Fitting a nanobody to an archaeal elongation factor-like protein

The surface this nanobody covers is made mostly of strands, where tyrosine, isoleucine and valine side chains lie near small residues and exposed backbone. Charged side chains from neighbouring strands, loops and a helix complete the patch. It belongs to a translation elongation factor-like protein from a Candidatus Diapherotrites archaeon.

Target sequence: MDTENVVVEVGEVYNIKGIGIVIGAKIINGVLKPSMKASINGKNAIVRIIEDRGLKLLQARTGENVAVNLYGIERQDIQKGSQIEFT

Starting nanobody: QVQLQESGGGLVQAGGSLRLSCAASGSTLSNYAVGWYRQAPGKEREQVAGILSSGSTYYADSVKGRFTISRDNDTVYLQMNSLKPEDTAVYYCAAAPGIGGLINGNPEYWGQGTQVTVSS

The predicted pose of the binder on its target:
């Protein structure tokens, strides 16, 4: 069966000029990949780039801590410590 | 191997300014993201600012508008204006190949720290 629920725990959240929203993300369940989306405050947060140790990743697996650039939301839409489900 | 050294800390009155420097010995920081962290007694270390190799910057909400991070070649600076007693802490610079190491608190290299004390 496919693993459908990707859950991340949000660490620090920054808005970086020229890049947008970047969060620290601990993968709690599933495998996070670019282009996955989450509904936050009625907006679609879309994963643009997953980064660890200076490298763009094709994915991040449960247990990993990565930086995630999200498109489609603003800084105030997302809080440190929240959990977000991506599809 | 990168070795980082902070300088510029000291005692200053509230409302004053200090400029911290972070330099790498025998190497350059140009391919690294560099951040400033601080730790006050009895508190967890927190990131206050970062600058990417591209020059893009970000700040903790607590220092936004008061602190400015910048870089030239192999030196990174933190200009601290309008200092408050709650800014009192040991300030550390740190370097990582990308933002992930800074934002997740796991940078590859750390400096020794420089004390900043802001009196009321």
């Amino acid at each position: 069966m496919d693993t459908e629920n990707v859950v991340v725990e949000v660490g620090e959240v920054y808005n970086i000029k020229g890049i947008g929203i970047v969060i620290g993300a601990k993968i709690i369940n599933g495998v996070l990949k670019p282009s996955m989306k989450a509904s936050i405050n009625g907006k679609n947060a879309i994963v643009r780039i997953i980064e660890d140790r200076g490298l763009k990743l094709l994915q991040a697996r449960t247990g990993e801590n990565v930086a995630v650039n999200l498109y489609g939301i603003e800084r105030q839409d997302i809080q440190k410590g929240s959990q977000i489900e991506f599809t | 191997q990168v070795q980082l050294q902070e300088s510029g800390g000291g005692l200053v009155q509230a409302g004053g300014s200090l400029r911290l420097s972070c330099a790498a010995s025998g190497s350059t920081l140009s391919n690294y993201a560099v951040g400033w962290y601080r730790q006050a007694p009895g508190k967890e270390r927190e990131q206050v600012a970062g600058i990417l190799s591209s020059g893009s910057t970000y700040y903790a909400d607590s220092v936004k508008g008061r602190f400015t991070i910048s870089r030239d070649n192999d030196t990174v600076y933190l200009q601290m204006n309008s200092l408050k007693p709650e800014d009192t802490a040991v300030y550390y610079c740190a370097a990582a190949p990308g933002i992930g190491g800074l934002i997740n608190g796991n940078p590859e290299y750390w400096g020794q720290g420089t004390q900043v004390t802001v009196s009321s």

Numbering runs sequentially along each chain, with no antibody scheme. Every structure and every effect on binding here comes from a prediction model, and none is measured.

At the start, the binder's CDR2 meets target Y14, I16 and K17, while its CDR3 reaches from target V22 and G24 to E51, R53 and V66. Framework D61 forms a salt bridge with target R75. This design is the first running best, and each variant makes one change to the running best of the moment.

1. Carrying N104->G in CDR3, the binder forms a predicted interaction with the target that is far weaker than that of the running best. The asparagine hydrogen-bonds to the backbone of target V66, whereas glycine only grazes that strand. Binder Q47 gains a hydrogen bond to target Y14, but binder I99 and I103 lose their packing on target V22 and G24, respectively. Removing the side chain may leave the loop poorly anchored.

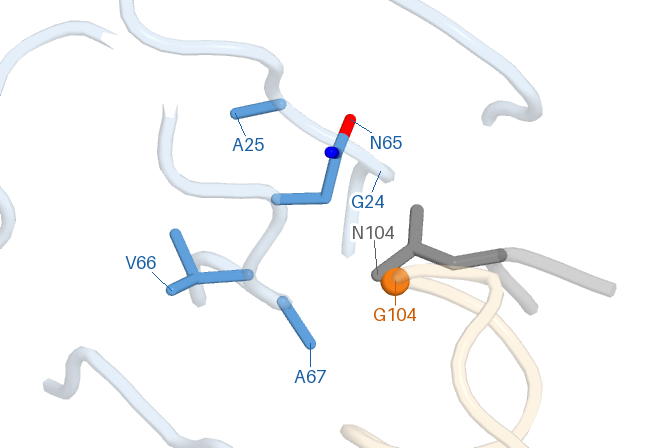
N104->G beside target N65, V66 and A67, with the old side chain in gray, the new one in orange and target residues in blue. These views use one predicted model apiece and draw its polar contacts as dashes; a bond that most other predictions lack is treated as absent in the text.

2. With N104->Y, the modelled association with the target seems to deteriorate sharply. The model finds no reliable pose, so nothing definite replaces the hydrogen bond to target V66. An aromatic ring may be too large for this spot.

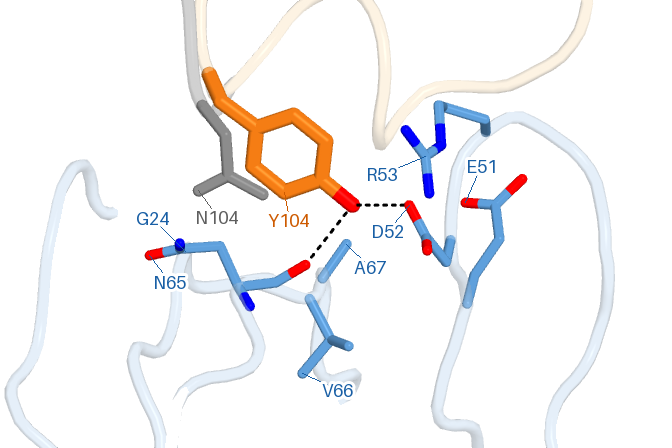
N104->Y with target G24, D52, N65, V66 and A67.

3. Here G98->R in CDR3 is examined. Predicted binding is greatly diminished by it. The glycine lightly brushes target E51, R53 and G54. Arginine packs in and forms a salt bridge with E51, but also approaches the like charge of target K56. Despite new contacts from binder Q47 and L52, binder P97 leaves target R53, and binder I99 loses target V22 and its backbone hydrogen bond to E51. The salt bridge apparently cannot pay for a disturbed loop.

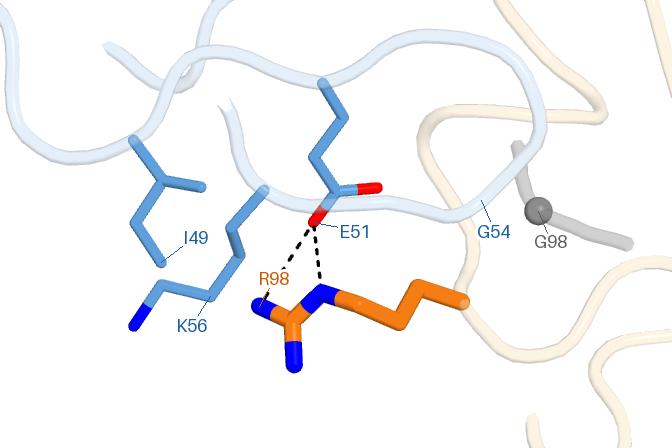
G98->R with target I49, E51, G54 and K56.

4. From what the model says, I99->K in CDR3 likely diminishes binding by a wide margin. The isoleucine rests against target I16 and V22, with its backbone bonded to target E51. Lysine yields no trustworthy pose, perhaps because it brings a charge to a greasy surface.

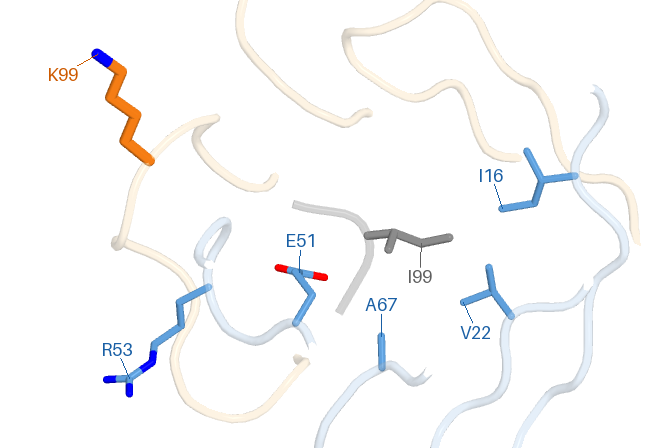
I99->K laid onto the earlier pose, with target I16, V22 and E51.

5. According to the prediction, I103->R in CDR3 makes the binder much worse at holding the target. The isoleucine lies across target E12, Y14, V22, I23 and G24, and with arginine the placement becomes uncertain. Although E12 offers an opposite charge, this largely nonpolar patch probably suits a compact hydrocarbon better.

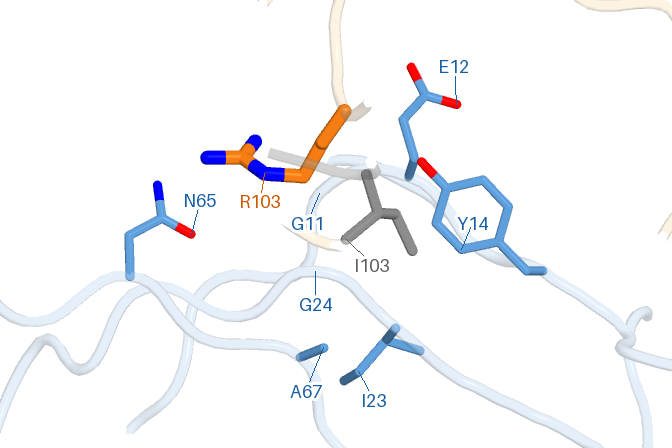
I103->R with target E12, Y14, I23 and G24.

6. Put simply, L52->V in CDR2 is predicted to make this binder stick far less tightly. The leucine only skims target I16 and I19, yet the valine variant has no dependable pose. Such light contacts do not explain the loss, though leucine might help shape the binder's loops.

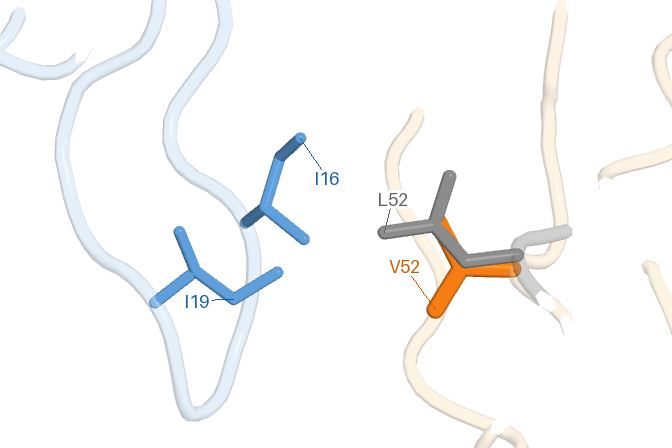
L52->V beside target I16 and I19.

7. Carrying I99->S, the binder forms a computed interaction much weaker than that of the running best. The model cannot settle on a pose. Serine is small and polar, so it is probably a poor substitute for isoleucine against target I16 and V22.

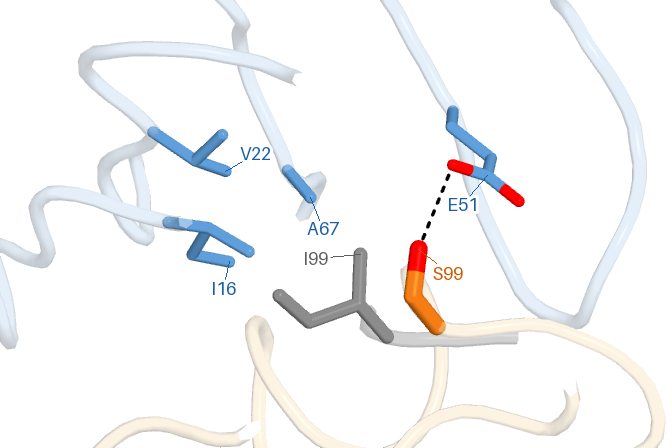
I99->S with target I16, V22, E51 and A67.

8. With Y58->T in CDR2, the predicted association seems to deteriorate severely. The tyrosine ring packs against target Y14 and I16, while threonine gives no convincing pose. Its short side chain probably cannot cover the same surface.

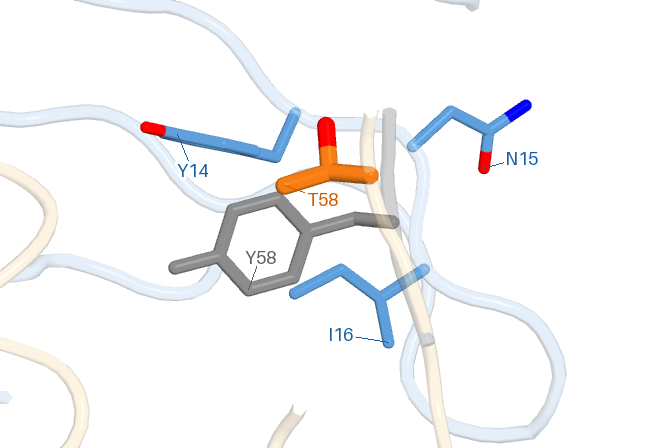
Y58->T with target Y14, N15 and I16.

9. Here N104->L is examined. Modelled binding is enhanced by it, and this variant becomes the running best. Leucine trades the hydrogen bond to target V66 for packing on N65 and V66, and binder T57 gains a backbone-to-backbone hydrogen bond with target K17. Binder I99 and I103 lose the same contacts as with glycine at 104, so those losses alone cannot decide the outcome. Leucine is close to asparagine in size and shape, which suggests that a snug fit matters more here than polarity.

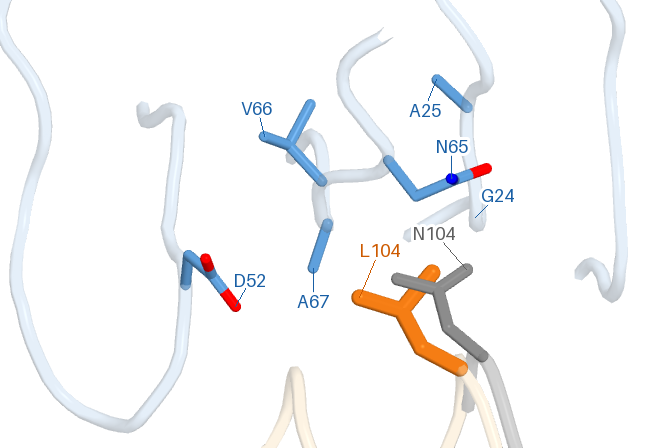
N104->L with target G24, N65, V66 and A67.

10. From what the model says, I99->R likely diminishes binding greatly. In the running best, the isoleucine packs on target I16 and keeps its backbone bond to E51. Arginine leaves the pose unresolved despite that nearby acid. As with lysine, a long, charged side chain seems ill suited here.

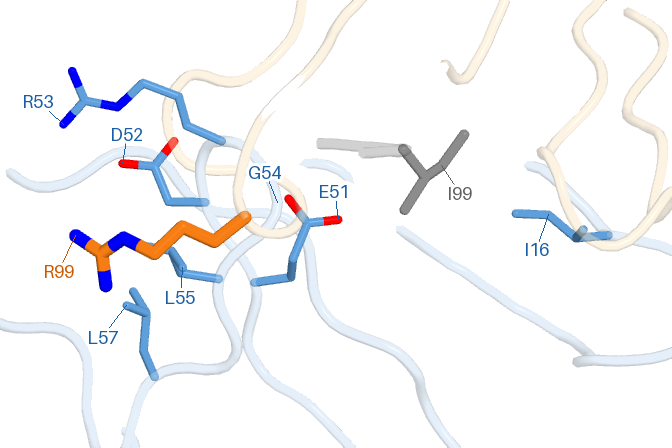
I99->R laid onto the earlier pose, with target I16, E51, D52 and R53.

11. According to the prediction, T57->E in CDR2 makes the binder worse at holding the target. The backbone hydrogen bond to target K17 disappears, and glutamate makes only glancing contact with target N15, I16 and K17. No salt bridge forms with the lysine. Threonine favors an extended backbone, which may help align the bond.

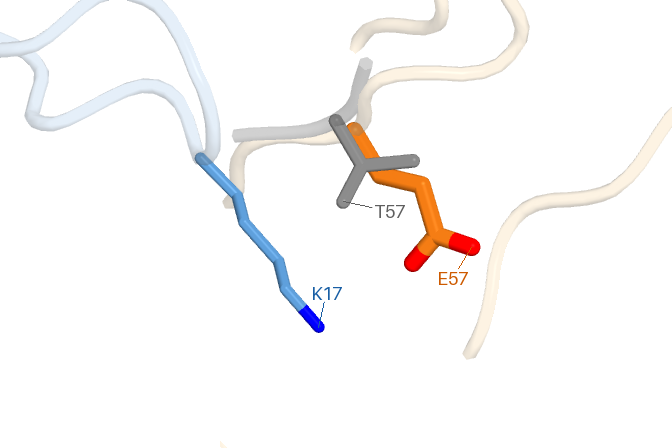
T57->E beside target K17.

12. Put simply, G98->S is expected to make this binder stick much less tightly. The glycine sits in faint contact with target E51 and G54, and the serine variant cannot be placed with confidence. Since both small and large replacements fare badly, the loop may need a backbone shape or close approach that glycine allows.

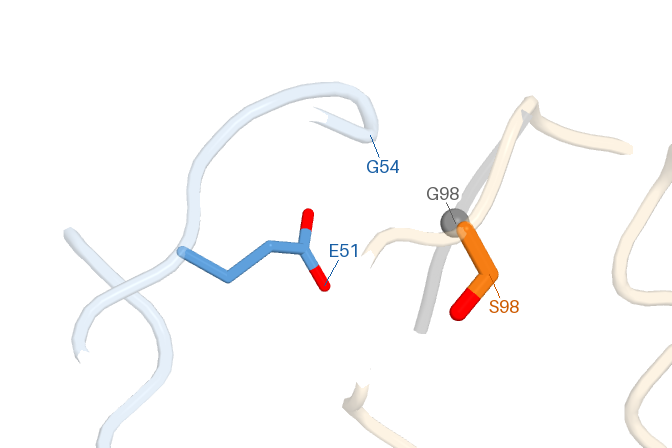
G98->S laid onto the earlier pose, with target E51 and G54.

13. Carrying L104->F, the binder forms a predicted interaction far weaker than that of the running best. Leucine's packing on target N65 and V66 gives way to an uncertain pose. Together with the tyrosine result, this suggests that the site has no room for a ring.

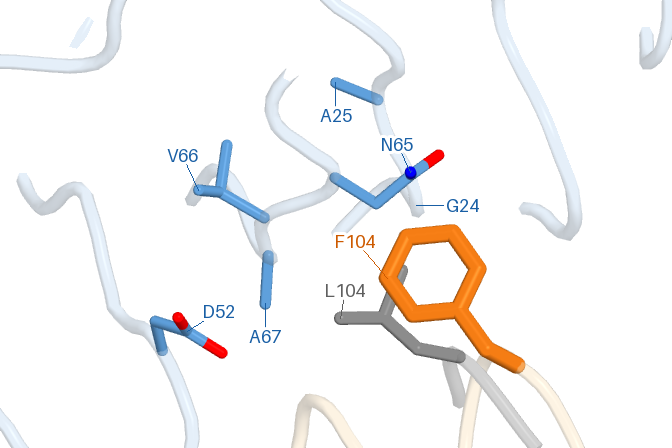
L104->F with target G24, N65, V66 and A67.

14. With Y58->M, the computed association seems to deteriorate steeply. Methionine still packs on target Y14 and I16, but binder T57 loses its backbone bond to target K17. A flat, rigid ring may hold this stretch of CDR2 in place better than either a flexible chain or a short threonine.

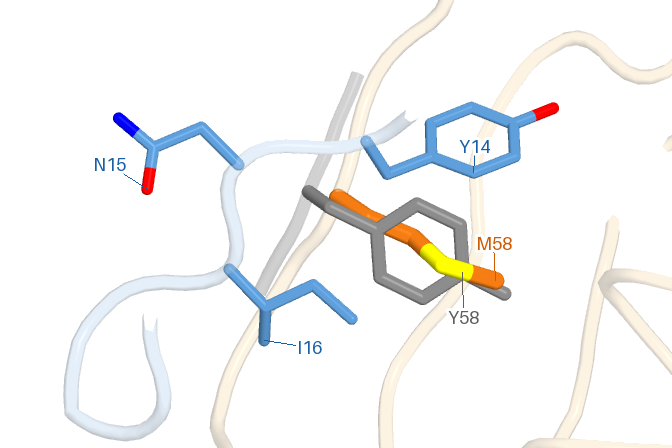
Y58->M with target Y14, N15 and I16.

15. Here I99->V is examined. Predicted binding is enhanced by it, so valine joins L104 in the running best. It keeps the packing on target I16 but loses the backbone hydrogen bond to E51, and the contacts therefore do not explain the gain. Unlike lysine, arginine and serine, valine preserves a branched, nonpolar side chain, and its smaller size may ease the fit.

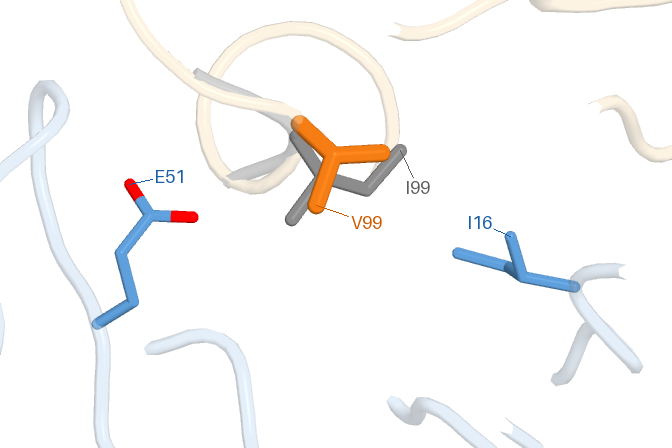
I99->V beside target I16 and E51.

16. From what the model says, G100->S in CDR3 likely enhances binding, and the change is kept. Serine retains glycine's backbone hydrogen bond to target E51, adds side-chain hydrogen bonds to E51 and the backbone of target R53, and packs on target E51 and A67. Binder V99 regains the backbone bond to E51 while leaving target I16, and binder I103 gains packing on target I23 and G24. A small hydroxyl seems well suited to tying the loop to this polar edge.

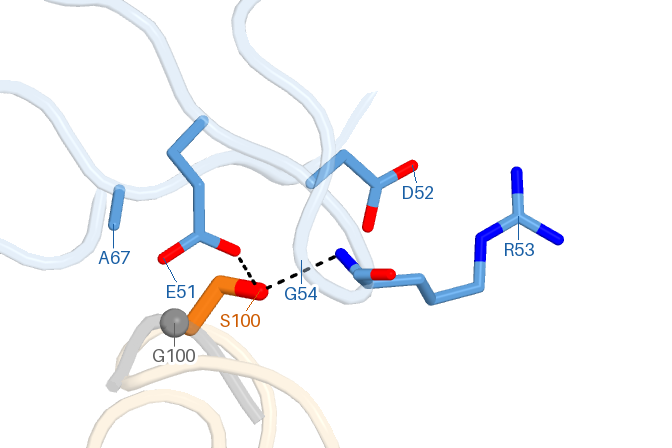
G100->S with target E51, D52, R53 and A67.

The best design overall carries I99->V, G100->S and N104->L. Its interface is modelled with confidence, and its predicted binding is far better than that of the starting nanobody.

Final nanobody: QVQLQESGGGLVQAGGSLRLSCAASGSTLSNYAVGWYRQAPGKEREQVAGILSSGSTYYADSVKGRFTISRDNDTVYLQMNSLKPEDTAVYYCAAAPGVSGLILGNPEYWGQGTQVTVSS

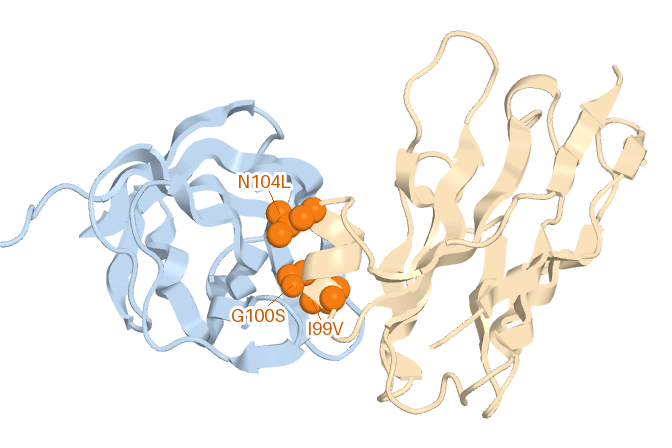
The final complex, with the target in pale blue, the binder in pale orange and the side chains that differ from the start as orange spheres.

Against this target, the predictions favor a CDR3 that lays compact hydrocarbons across the strands: I103 over target Y14, V22, I23, G24 and A67, and L104 against target G24, N65 and V66. Earlier in the loop they favor glycine at 98, a small branched nonpolar residue at 99, and serine at 100 to hydrogen-bond with target E51 and R53.

In CDR2, they favor keeping L52, the Y58 ring on target Y14 and I16, and T57 bonded to the backbone of target K17. Binder S56 and D61, which meet target K17 and R75, and binder P97 and Q47, which pack on target R53 and Y14, also contribute contacts, though no variant tests them.

The predictions disfavor rings or glycine at binder position 104, serine at 99, and replacing G98, L52 or Y58 with the residues tried. They also disfavor the charges tried at 57, 98, 99 and 103, even with an opposite charge nearby on the target.